Minibinder variants against YybR

YybR is a putative helix-turn-helix transcriptional regulator from Lactobacillales. The site considered here spans a helical face and the neighbouring strands and loop.

Target sequence: MVRKIYDCANGCPVETTLQVISGKWKCVILFHLLNNKICRFGELEKLMPGCSRRMLALQLKELELDKIIHKDIYSIMPPITEYTLTELGRTLEPVVVEMNRWGNKYNQILFKNGNELPVDK

Starting binder, 92 residues: DKKLMRMIEKVAGQELKMLKKKVSEKQYKKGVKVVKKMLKVALEPNFQELSFHMILEFPDENPDPESDAVLMMLLDVSDSIQLIKKQYKASQ

Predicted starting complex, target first:
Amino acid sequence: MVRKIYDCANGCPVETTLQVISGKWKCVILFHLLNNKICRFGELEKLMPGCSRRMLALQLKELELDKIIHKDIYSIMPPITEYTLTELGRTLEPVVVEMNRWGNKYNQILFKNGNELPVDK
Amino acid sequence: DKKLMRMIEKVAGQELKMLKKKVSEKQYKKGVKVVKKMLKVALEPNFQELSFHMILEFPDENPDPESDAVLMMLLDVSDSIQLIKKQYKASQ
Repeated sequence: MVRKIYDCANGCPVETTLQVISGKWKCVILFHLLNNKICRFGELEKLMPGCSRRMLALQLKELELDKIIHKDIYSIMPPITEYTLTELGRTLEPVVVEMNRWGNKYNQILFKNGNELPVDK
Repeated sequence: DKKLMRMIEKVAGQELKMLKKKVSEKQYKKGVKVVKKMLKVALEPNFQELSFHMILEFPDENPDPESDAVLMMLLDVSDSIQLIKKQYKASQ
């Protein structure tokens, strides 16, 4: 998979970031790997019950191809896999942490308003 | 290297044998087709990326348990080939 370079002349660097971390679950995976250091596939499944096994496998493979995570395979039949952040992947920590912080603030707004956004602001 | 390709073909064959027990003949044949393409490029340095593109071309707009089983097998075969190549290189 070939990634494009987006700069001020050819787009926005945010597009470069989105190219790497876009997907329904990629930043959620990264959040768990930041917190747990190492996760097995089954542990990620349990942490992310809304993510199908198929979707999780595809999202993890894309992160691996982009060199954001590392996959260790320790055995075959049954396979035992472990996922960790690469050195490059760890540089996304400030992004993922701030996404989580903003999400918590947004949840607090929804909680105070009965799951409705405030009006007259 | 003939020895390395023999090791790769053996593991790929084992994965296909297990798949045959889980899915219809139609889905099994789709899996076999993609595995054969993977084997043709198994020794390439960029095999990981090439194999992923082949897997993405395995279409399923409406996934079902059998198509999911084929997908997971294809990902496992790609991973196994990568592991075998890494272990073989380390043994040189």

On the target's helical face, Phe41, Ala57, Leu58 and Leu65 lie among the charged Arg53, Arg54, Lys61 and Glu62. Its strands carry Lys71 and Ile73, and the loop carries Ile76, Met77 and Pro79. The binder met this surface mainly through helices 3 and 4. Each step altered the best design so far, the template, and was compared with it. All structures and outcomes were computed from models of the interface rather than measured.

Step 1 made D68I and L75Y in helix 4, where Asp68 formed a salt bridge with target Arg54 and Leu75 grazed target Ala57. Predicted affinity decreased sharply. The variant could not be placed reliably, perhaps because of the lost bridge or the bulkier tyrosine.

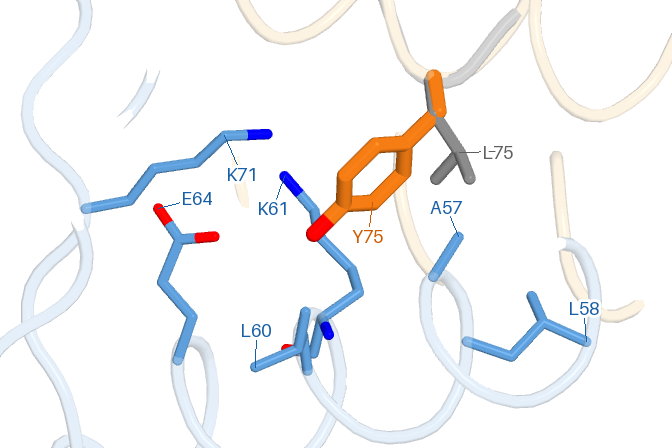
L75Y, overlaid on the template's pose, near target Ala57 and Lys61, with the old side chain gray, the new one orange and target residues blue. Each close-up shows one of several predicted models, with close polar atoms joined by dashes; the text follows the consensus of the predictions, so the two can differ.

Step 2 combined D79W and L83Y. Both old residues lay against target Ile73, and Asp79 also formed salt bridges with target Lys61 and Lys71. The pair was predicted to be very damaging. No dependable pose emerged, and two large aromatics may not have fitted against the strand.

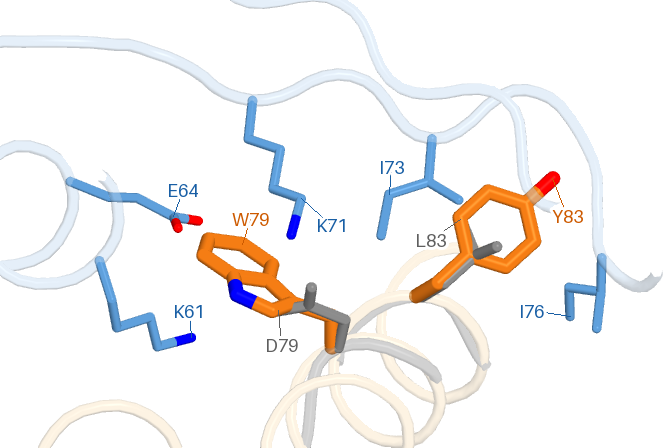
D79W and L83Y, overlaid on the template's pose, near target Lys71, Ile73 and Ile76.

Step 3 replaced the same aspartate through D79I and added Q82R, at a glutamine that brushed target Lys61. Predicted binding was far weaker. The pose was uncertain, but removing an acid and adding a base beside target lysines plausibly worked against it.

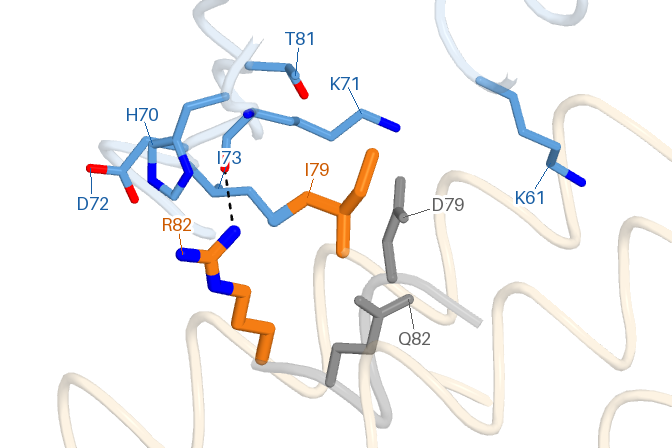
D79I and Q82R beside target Lys61, Lys71 and Ile73.

Step 4, D68G with D79H, changed the aspartates paired with target Arg54 and with the two target lysines. It was predicted to diminish binding greatly. Again no pose was trustworthy; both acids were gone, and glycine may also have loosened the helix.

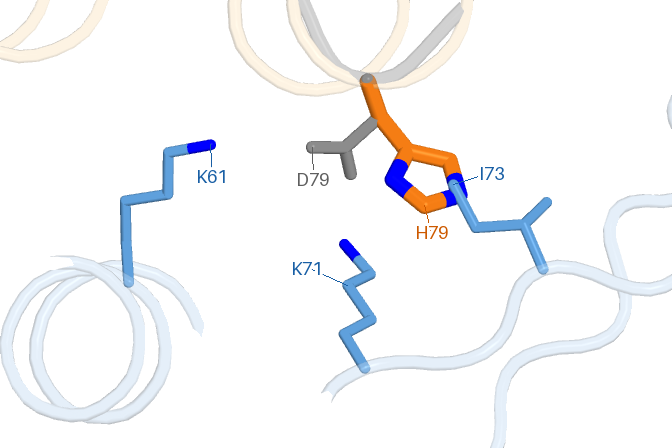
D79H, overlaid on the template's pose, near target Lys61, Lys71 and Ile73.

Step 5 made F52G in helix 3, where Phe52 rested against target Met1, Lys61, Glu62 and Leu65. Predicted affinity increased greatly, and this variant became the template. Glycine hardly touched the target, but binder Leu56 now reached target Lys61 and Glu62, and binder Glu49 reached target Leu65, while some other contacts were lost. The ring had probably kept the helix from settling, despite its own contacts.

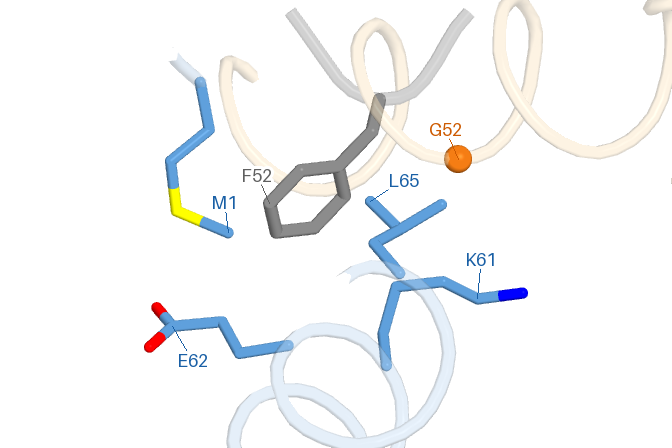
F52G facing target Met1, Lys61, Glu62 and Leu65.

Step 6 paired H53M with L71E. His53 hydrogen-bonded to the backbone of target Met1 and touched target Leu65, while Leu71 lay on target Arg54 and Leu58. The variant was predicted to bind much more weakly. Methionine still touched Met1 without the hydrogen bond, and glutamate bridged to Arg54 but left Leu58. The new salt bridge apparently could not repay those losses.

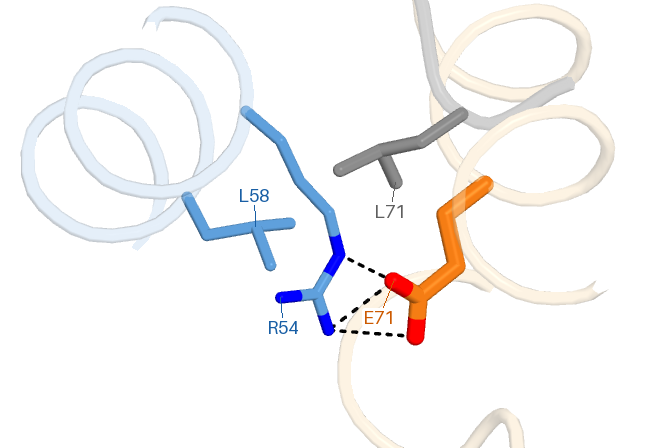
L71E beside target Arg54 and Leu58.

Step 7 introduced G52L and L75I. Gly52 had skimmed target Lys61 and Leu65, and Leu75 target Ala57 and Lys61. Predicted binding was much weaker. The new leucine pressed on Lys61 and Leu65, and binder Leu56 lost both, again suggesting that bulk at 52 displaces a more useful contact. The isoleucine made only light contact and may share the blame.

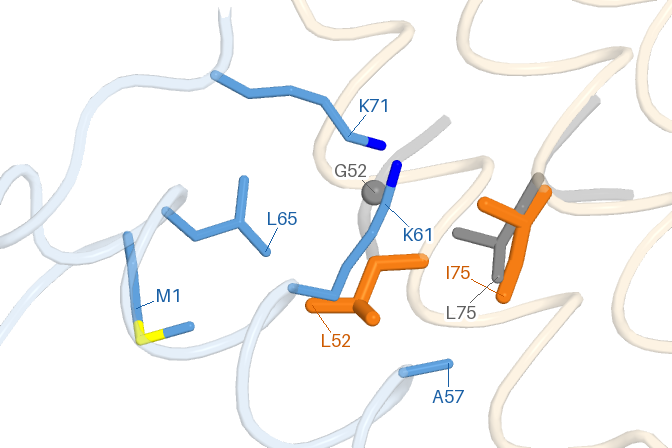
G52L and L75I near target Ala57, Lys61, Leu65 and Lys71.

Step 8 made E61I at a binder loop residue with no lasting target contact. Predicted affinity was essentially unchanged, and the template stayed. Isoleucine did not engage the target either, which likely explains the indifference.

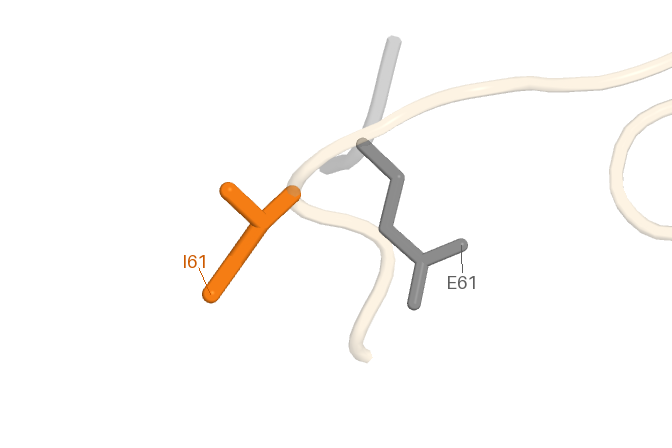
E61I, with no target residue close enough to draw.

Step 9 combined L71F and L83V, at leucines touching target Arg54 and Leu58, and target Ile73, Ser75 and Ile76, respectively. The changes were predicted to be tolerated, without clear gain, and were not kept. Phenylalanine retained both partners, and valine retained Ile73 and Ile76. Both positions seemed to accept other hydrophobic shapes.

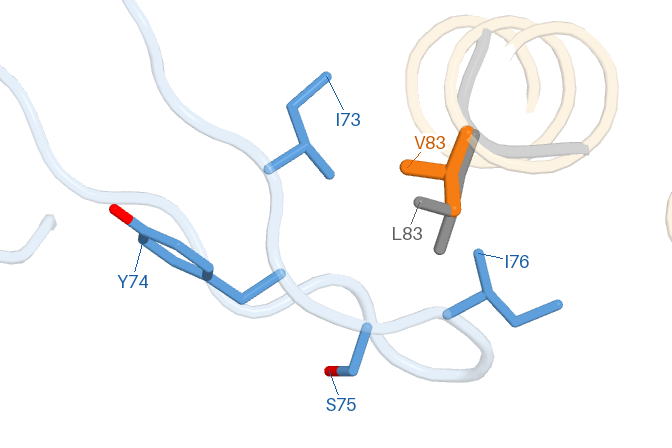
L83V beside target Ile73, Tyr74, Ser75 and Ile76.

Step 10 changed the same Leu71 through L71R, together with D76F at an aspartate that grazed target Ile76. Predicted affinity decreased. Arginine kept target Leu58 but lost target Arg54, while phenylalanine reached target Ile76 and Met77. Repulsion between the arginines is a possible cause, although neither change was tested alone.

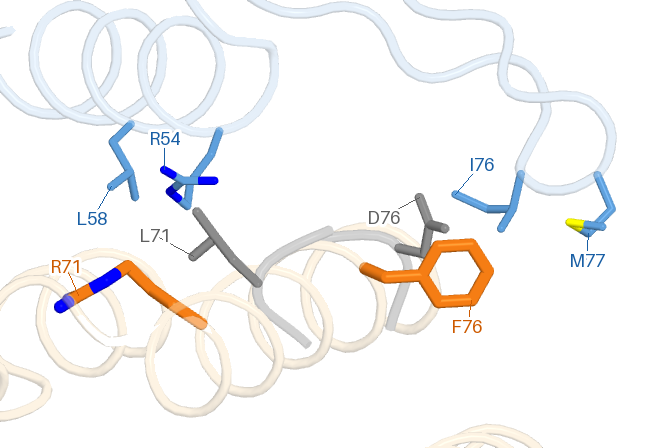
L71R and D76F near target Arg54, Leu58, Ile76 and Met77.

Step 11 made E15H in helix 1 and Q48A in helix 3. Glu15 had brushed target Ile76, and Gln48 had hydrogen-bonded to target Glu64. The pair was predicted to boost binding and entered the template. Histidine lay against target Met77, alanine lightly touched target Leu65, and binder Met72 gained target Ala57. The added packing may have outweighed an exposed hydrogen bond, but the credit cannot be divided.

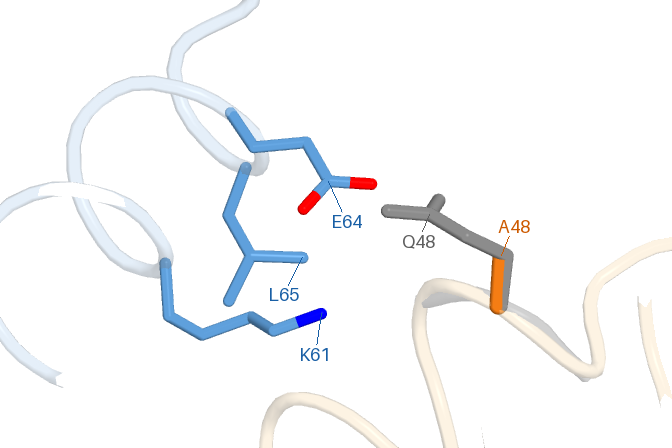
Q48A near target Lys61, Glu64 and Leu65.

Step 12 combined P63D, in a binder loop without steady target contact, and M72F, whose methionine touched target Phe41, Arg53 and Ala57. The variant was predicted to bind more tightly and became the template. The aspartate stayed unengaged and phenylalanine kept the same partners, so the contacts alone do not explain the gain. A rigid ring may fill that patch better.

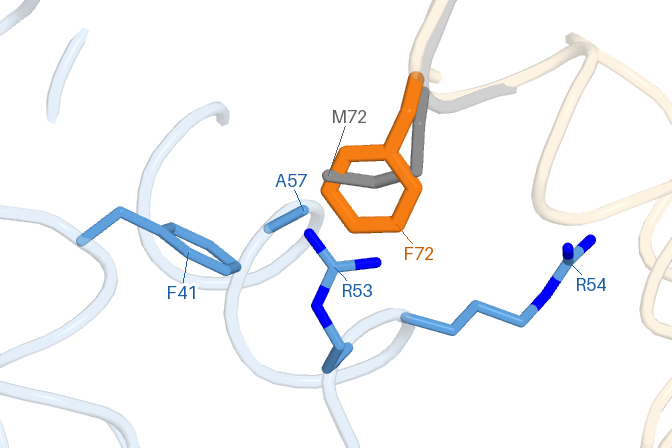
M72F among target Phe41, Arg53, Arg54 and Ala57.

Step 13 replaced that ring through F72L and added S67D, at a serine just reaching target Arg54. This was predicted to be severely damaging. The aspartate made no stable contact, and leucine lost target Phe41 and only skimmed the rest of the patch. Contacts with target Ile76, Met77 and Pro79 also vanished, suggesting that the binder had shifted.

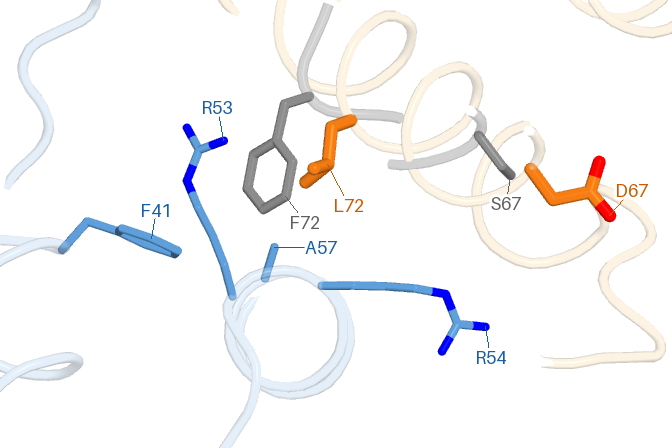
F72L and S67D near target Phe41, Arg53, Arg54 and Ala57.

Step 14 paired D60W with D79L. Binder Asp60 grazed target Arg54 from a loop, while Asp79 bridged to target Lys71 and touched target Ile73 and Pro79. Predicted affinity fell steeply. No reliable pose was found, as with every earlier replacement of Asp79, though each had come with a second change.

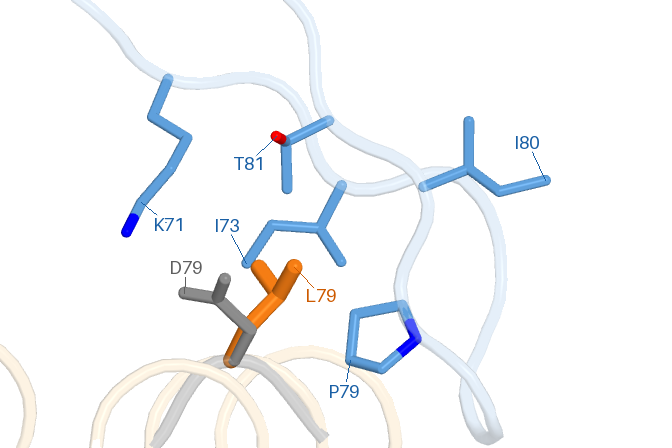
D79L, overlaid on the template's pose, near target Lys71, Ile73 and Pro79.

Step 15 made D79N alone, at the same bridge to target Lys71. Predicted binding was about the same, and the template kept aspartate. Asparagine hydrogen-bonded to Lys71 and preserved the packing, implying that a compact polar partner for the lysine mattered more than charge.

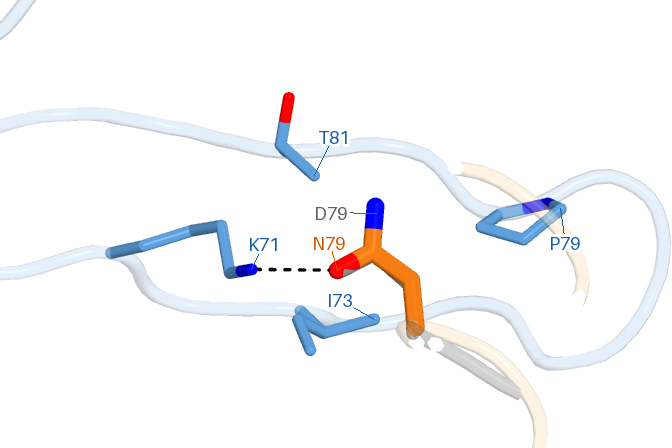
D79N beside target Lys71, Ile73, Pro79 and Thr81.

Step 16 combined F72E and Q87I. Phe72 sat on target Phe41, Arg53 and Ala57, and Gln87 brushed target Ile76. The variant was predicted to bind far more weakly. Glutamate bridged to Arg53 but lost the ring's packing, isoleucine made no steady contact, and the contacts with target Ile76, Met77 and Pro79 disappeared again. The resemblance to step 13 suggests that Phe72 helped seat the whole binder.

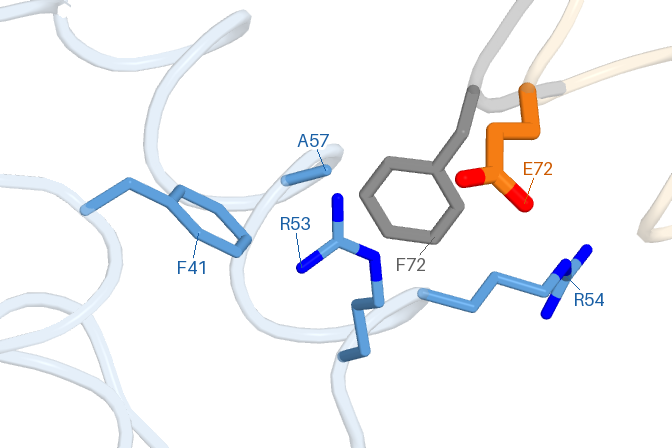
F72E near target Phe41, Arg53, Arg54 and Ala57.

The best design came from step 12 and carried E15H, Q48A, F52G, P63D and M72F. Its interface was modelled with confidence, and its predicted binding was far stronger than that of the starting binder.

Final binder: DKKLMRMIEKVAGQHLKMLKKKVSEKQYKKGVKVVKKMLKVALEPNFAELSGHMILEFPDENDDPESDAVLFMLLDVSDSIQLIKKQYKASQ

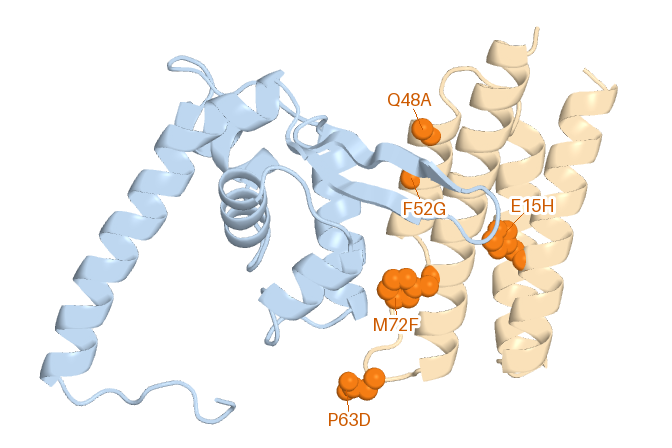
The final complex, with the target pale blue, the binder pale orange and side chains that differ from the start as orange spheres.

Overall, the predictions favored a binder whose helix 4 carried most of the interface. They preferred an aromatic ring at 72 against target Phe41, Arg53 and Ala57, a hydrophobic residue at 71 against target Leu58, and aspartate or asparagine at 79 for target Lys71. Leucine or valine served at 83 against target Ile73 and Ile76. Binder Asp68 appeared worth keeping opposite target Arg54, although it was never changed alone.

In helix 3, the predictions favored glycine at 52, apparently leaving room for Leu56, with His53 reaching the backbone of target Met1. In helix 1, Val11, His15 and Met18 covered target Ile76 and Met77. The features to avoid, judged mostly from paired changes, were bulk at binder position 52, charge at 71, loss of the ring at 72, and large or hydrophobic side chains at 79.